The starting design was a helical minibinder of 70 residues, set against a DUF982 domain-containing protein from a Mesorhizobium species. All structures and outcomes described here were computed, and none was measured in an experiment.

Target sequence: MSELILPTPMRIKPHGSDTIRDVATLRDASEILIDWRQAKRGPFYQAAREKVEAALETQRGAAEAQEAFAALCSHAGVLVR

Starting binder: SIEVRFFKKLVEEYLENVGKYGLEQARELRRELDEKVRTGELTEEEREELRRVGREFEREYERRLREARQ

Predicted starting complex, target first:
Amino acid sequence: MSELILPTPMRIKPHGSDTIRDVATLRDASEILIDWRQAKRGPFYQAAREKVEAALETQRGAAEAQEAFAALCSHAGVLVR
Amino acid sequence: SIEVRFFKKLVEEYLENVGKYGLEQARELRRELDEKVRTGELTEEEREELRRVGREFEREYERRLREARQ
Repeated sequence: MSELILPTPMRIKPHGSDTIRDVATLRDASEILIDWRQAKRGPFYQAAREKVEAALETQRGAAEAQEAFAALCSHAGVLVR
Repeated sequence: SIEVRFFKKLVEEYLENVGKYGLEQARELRRELDEKVRTGELTEEEREELRRVGREFEREYERRLREARQ
């Protein structure tokens, strides 16, 4: 079992970065979460991490995980339309 | 907005699962909600909705936590 494909691909522009990152799988989202700033790991981050990790482990719930991750990115101001 | 909708979902989850989340986690959620209300790019309708959510959370969370720890 490999990466879960997101129902709707996303684009992220991390703070302090000149590049936009494509997020097409939950593995992509997980990589972004691993590098998330420690000082910015509040309730939205914790929810996104829990759901993404659970979805990668169970191979189910990609839509719920994406919802949480998108909410985190919007909350942090890094979600690109 | 996706953020407002997810704030409501988080508040509901915290209230339904008080034993899972500690008081420090709940205070952090409350702080982030208050900051979004104060500084967020929200419509007035969204801002008022988040104020209502914050009042409900403040009123209920500690009460439910005490009941769960009895």

Helix 1 of the binder supplied most of the interface. I2 lay against target A70 and A71, E3 touched target S74 and hydrogen-bonded to target H75, and F6 sat among target F44, A47, E67, A68 and A71. F7 and L10 also met target F44. K9 formed a salt bridge with target E67, as did the loop residue K20 with target E50. On helix 2, Q25 hydrogen-bonded to target Q46, while E28, L29 and E32 gathered around target P43.

Residues belong to the binder unless marked as the target's. Each step was made on the working design, the best so far, and its replacements were kept only if they improved on it.

Step 1, E3H+F7W+Y14H on helix 1, ranked worse than the starting design. It replaced the glutamate bonded to target H75, enlarged the ring beside target F44 and changed a tyrosine at the interface's edge. The variant could not be placed reliably on the target, so the cause remained unclear.

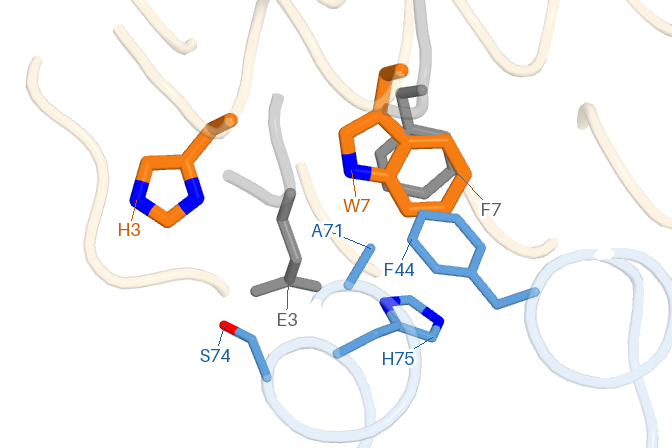
E3H and F7W laid onto the earlier pose near target F44, A71, S74 and H75, with old side chains gray, new ones orange and target residues blue. Throughout, dashed lines are the polar contacts of just the one model drawn; only those that persist from model to model count as bonds in the text.

Step 2, I2Y+F6W+E32W, was strongly disfavored by the calculation. Again no trustworthy pose emerged. All three replacements added aromatic bulk where the binder already touched the target, so crowding was a plausible cause.

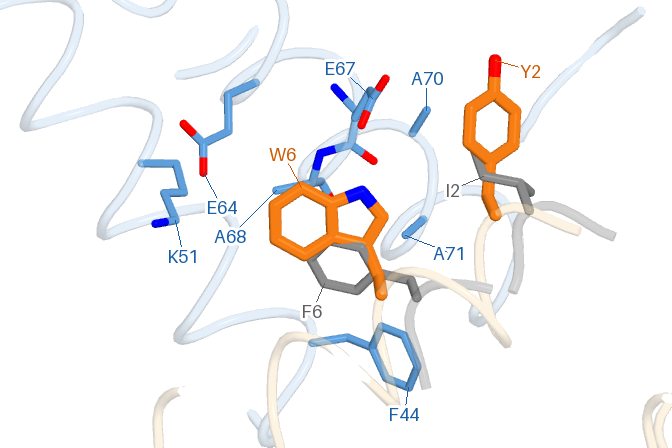
I2Y and F6W with target F44, E67, A68, A70 and A71.

With L10D+E28R in step 3, the modelled interaction got much weaker. L10 had rested on target P43 and F44, and E28 on target P43, but the new arrangement was uncertain. Burying a charged aspartate against nonpolar rings is generally costly, though the charge reversal at position 28 may also have mattered.

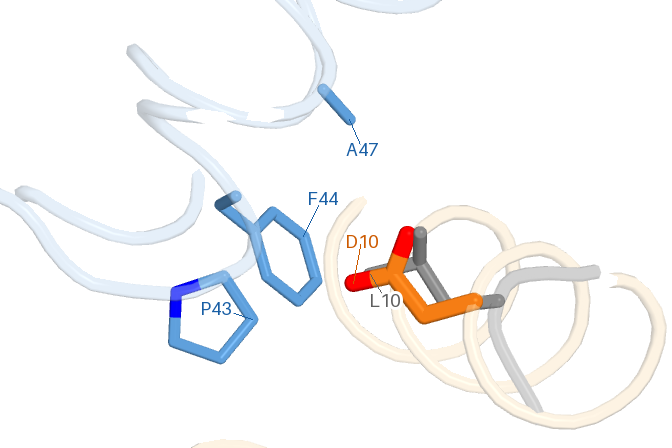
L10D laid onto the earlier pose beside target P43, F44 and A47.

Step 4, Q25M on helix 2, was predicted to bind far more tightly and became the working design. Glutamine's hydrogen bond to target Q46 gave way to methionine lying against target G42 and P43, while E32 shifted its packing from target P43 to target H75. Covering the proline with a nonpolar side chain was probably worth more than a hydrogen bond for which water could compete.

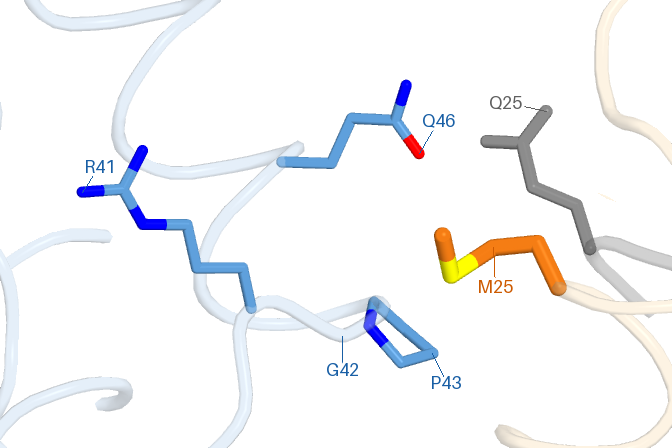
Q25M beside target R41, G42, P43 and Q46.

Step 5, Y61F on helix 3, ranked worse. Neither ring made lasting contact with the target, yet M25 lost its hold on target G42 and P43. Removing the hydroxyl may have acted indirectly, through the way the helices sat together.

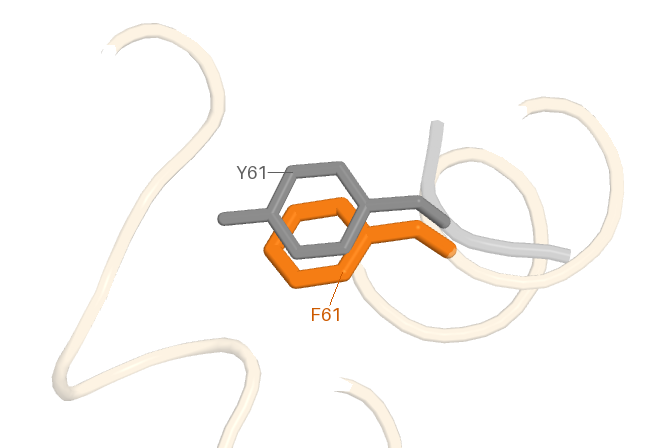
Y61F, with no target residue close enough to be drawn.

In step 6, I2H+E28V was predicted to bind much more weakly. Histidine failed to keep isoleucine's contact with target A70 and A71. Valine still touched target P43 but lacked the salt bridge to target K40 that E28 made in the working design. Either loss could have contributed.

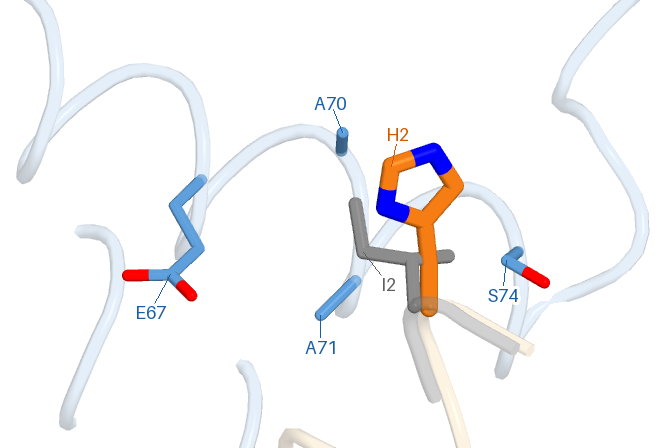
I2H near target E67, A70, A71 and S74.

M25W, in step 7, left the ranking about the same, so methionine stayed. Tryptophan covered target P43 without the contact to target G42, suggesting that nonpolar cover for the proline mattered more than the side chain's exact shape.

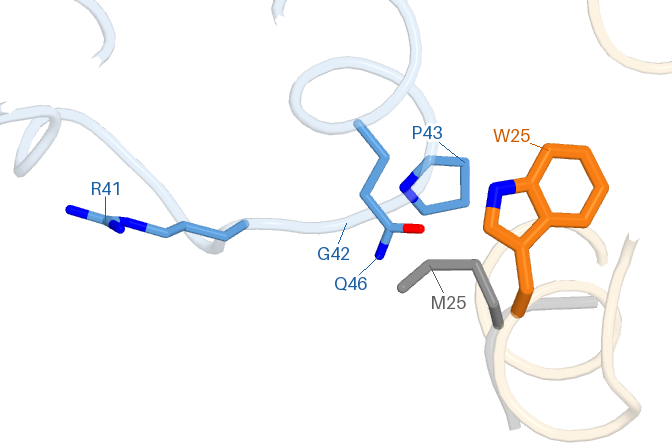
M25W beside target R41, G42, P43 and Q46.

Step 8, F6M+E32D, was favored by the calculation, and both replacements were carried forward. Methionine kept the ring's contacts except for target A47, and the shorter aspartate touched target H75 without hydrogen-bonding to it. Nearby, E3 gained a hydrogen bond to target S74 and I2 reached target E67. A flexible side chain at position 6 may have let helix 1 settle better, although the two replacements were not tested apart.

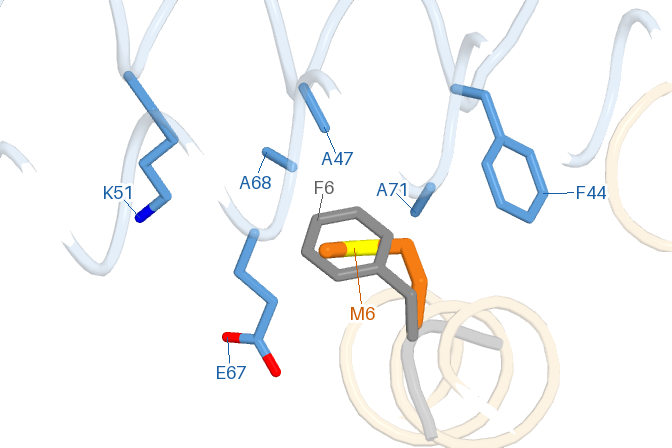
F6M among target F44, A47, E67, A68 and A71.

Step 9, S1N+E3L, ranked far worse. Position 1, at the tip of the chain, had no stable contact before or after. Leucine lay against target F44, A71, S74 and H75 but could not make glutamate's hydrogen bonds to the last two, which was the likelier source of the penalty.

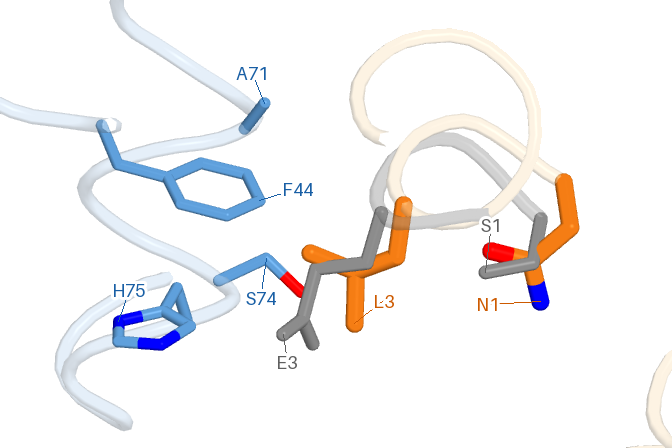
S1N and E3L with target F44, A71, S74 and H75.

After I2E+M6F in step 10, the modelled interaction was much weaker. Phenylalanine regained target A47, but glutamate left isoleucine's place on target E67, A70 and A71 and only grazed target L79. An acid probably suited that patch of alanines and negative charge poorly, though undoing M6 may have added to the cost.

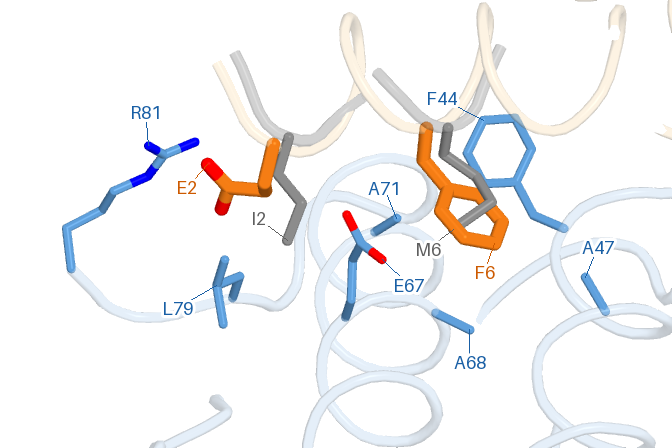
I2E and M6F with target F44, A47, E67, A71 and L79.

Step 11, G19L+M25W+R55E, was predicted to bind far worse. W25 again covered target P43, while M6 lost touch with target E67. Since M25W alone had been neutral earlier, suspicion fell on losing the loop glycine or reversing the charge on helix 3. Neither position steadily touched the target, so the contacts explained little.

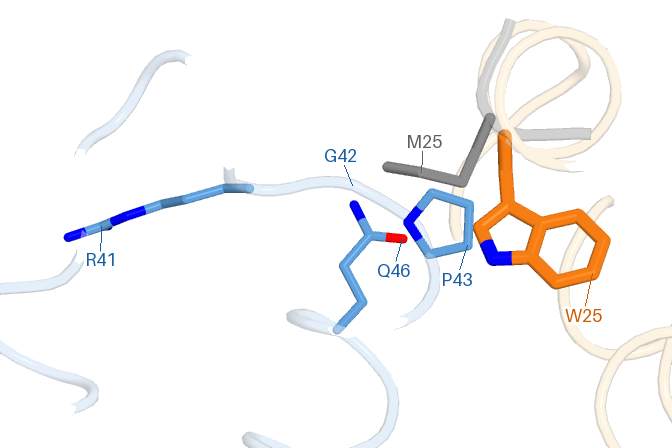
M25W with target R41, G42, P43 and Q46.

The calculation strongly disfavored step 12, M6W+L10W. W6 hydrogen-bonded to the backbone of target E67 but left target F44, and W10 traded target P43 for target A47 and A68. I2 lost its packing altogether, as though the two large rings had propped the start of helix 1 away from the surface.

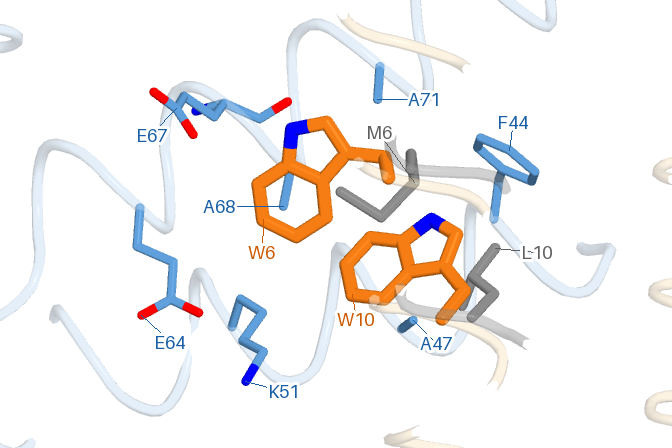
M6W and L10W among target F44, A47, E67, A68 and A71.

Step 13, E3L alone, ranked far worse. Leucine touched target F44 and H75, but the hydrogen bonds from position 3 vanished and D32 came off target H75. A new bond from K36 to that histidine's backbone did not compensate. E3L was thus enough for a drop like that in step 9, pointing to a need for a polar partner here.

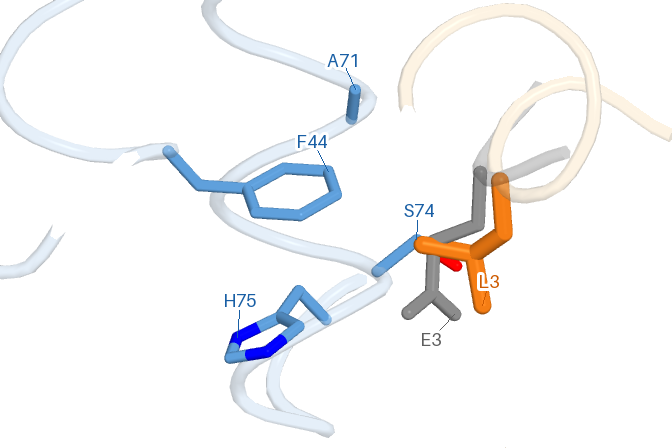
E3L beside target F44, A71, S74 and H75.

In step 14, K9L+L29V was predicted to bind more weakly. Valine preserved the contact with target P43, whereas L9 merely brushed target E67, lysine's former salt-bridge partner. I2 also lost its packing. The missing charge pair was a reasonable suspect, but it was not isolated.

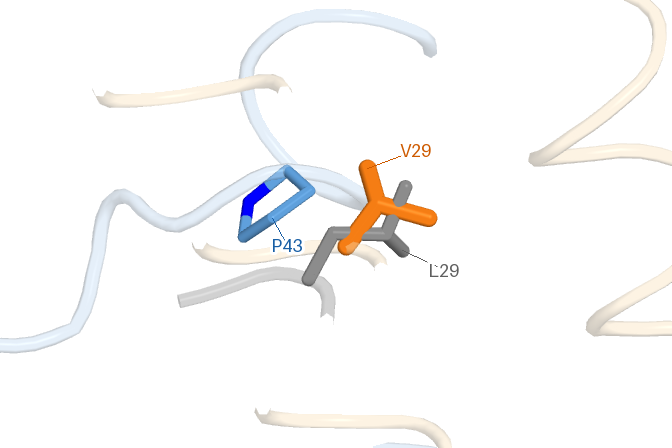
L29V next to target P43.

Step 15, F7L+L33I+Y61F, ranked better, and all three replacements entered the working design. The smaller L7 still met target F44, which D32 now touched and L10 no longer did. E3 lost its hydrogen bond to target H75 but kept the one to target S74. I33 on helix 2 and F61 had no persistent target contact. Y61F alone had been unfavorable earlier, so the gain presumably came from the other replacements or the changed context.

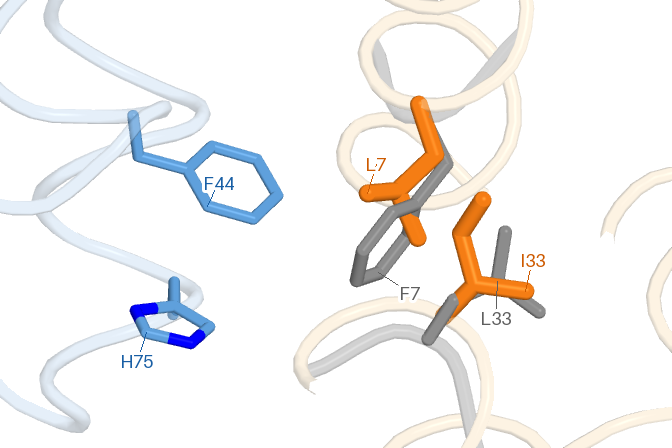
F7L and L33I with target F44 and H75.

Step 16, K20R, made no appreciable difference to the predicted binding, and lysine was retained. Arginine formed the same salt bridge from the loop to target E50, so either positive side chain appeared to serve.

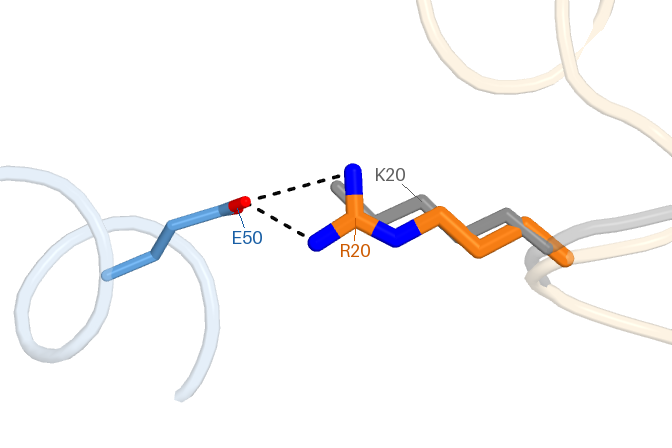
K20R beside target E50.

With I2N+L7M+Y14I in step 17, the modelled interaction became far weaker. M7 stayed on target F44, and I14 lost tyrosine's faint contact with target P43. Asparagine only skimmed target A70 and A71, and E3 stopped packing against target S74. This fitted a preference for an aliphatic side chain at position 2, without proving it.

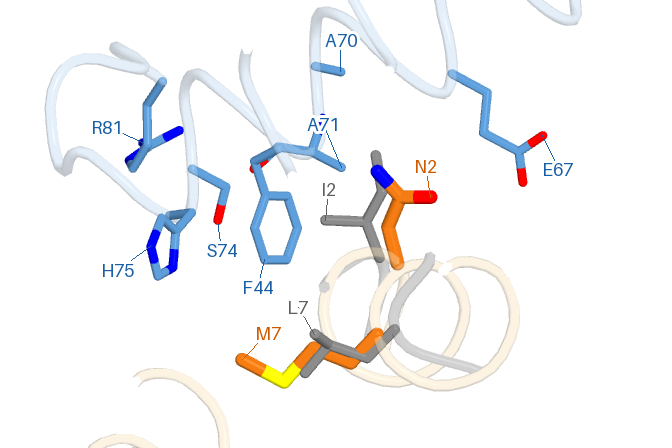
I2N and L7M with target F44, E67, A70, A71, S74 and H75.

Step 18, E13W on helix 1, was predicted to bind worse. Where glutamate had made no lasting contact, tryptophan met target K51, E64, E67 and A68 and hydrogen-bonded to target E64. However, the pose shifted, I2 left target A70 and A71, and E3 lost its bond to target S74. The new contacts apparently were worth less than those they displaced.

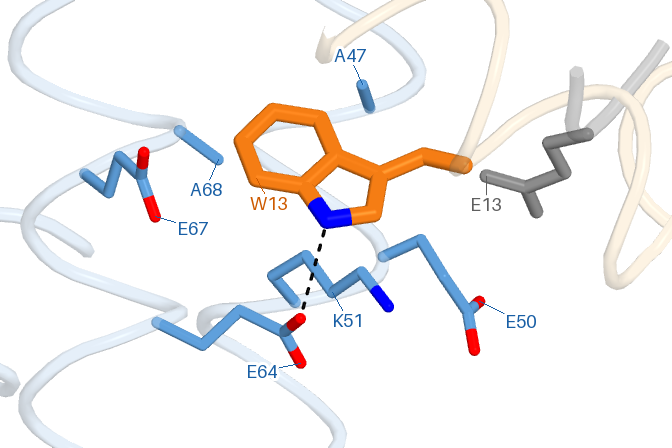
E13W among target K51, E64, E67 and A68.

The best design overall came from step 15. It carried F6M+F7L+Q25M+E32D+L33I+Y61F, ranked far better than the start and had a confidently predicted interface.

Final binder: SIEVRMLKKLVEEYLENVGKYGLEMARELRRDIDEKVRTGELTEEEREELRRVGREFEREFERRLREARQ

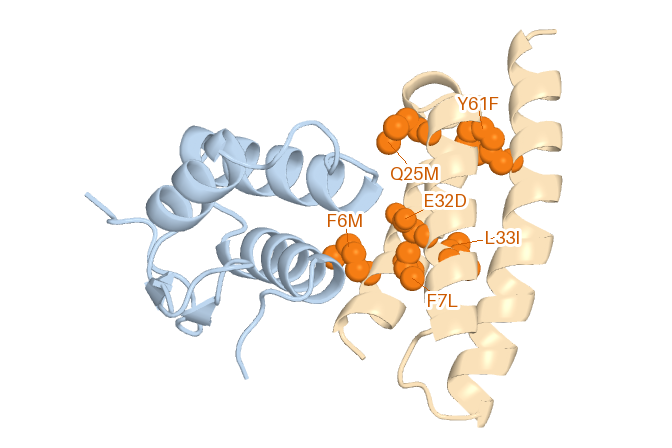
The final complex, with the target pale blue, the binder pale orange and side chains that differ from the start as orange spheres.

For this target, the predictions favored nonpolar cover from two helices: I2 on target A70 and A71, a flexible M6 between target F44 and A71, L7 on target F44, and L10, M25 and L29 around target P43. The clearest gain came at position 25, where methionine outranked glutamine and tryptophan did about as well as methionine. The favored designs also kept polar partners, above all E3 by target S74 and H75, along with positive side chains at positions 9 and 20 facing target E67 and E50.

The calculations argued against leucine at position 3 and tryptophan at position 13. With less certainty, because these replacements came in groups, they also disfavored polar or aromatic residues at position 2, an acid at position 10, loss of the charge at position 9, and tryptophan at positions 6, 7 and 10. Moderately sized side chains that left I2 and E3 seated were predicted to serve better than extra bulk along helix 1.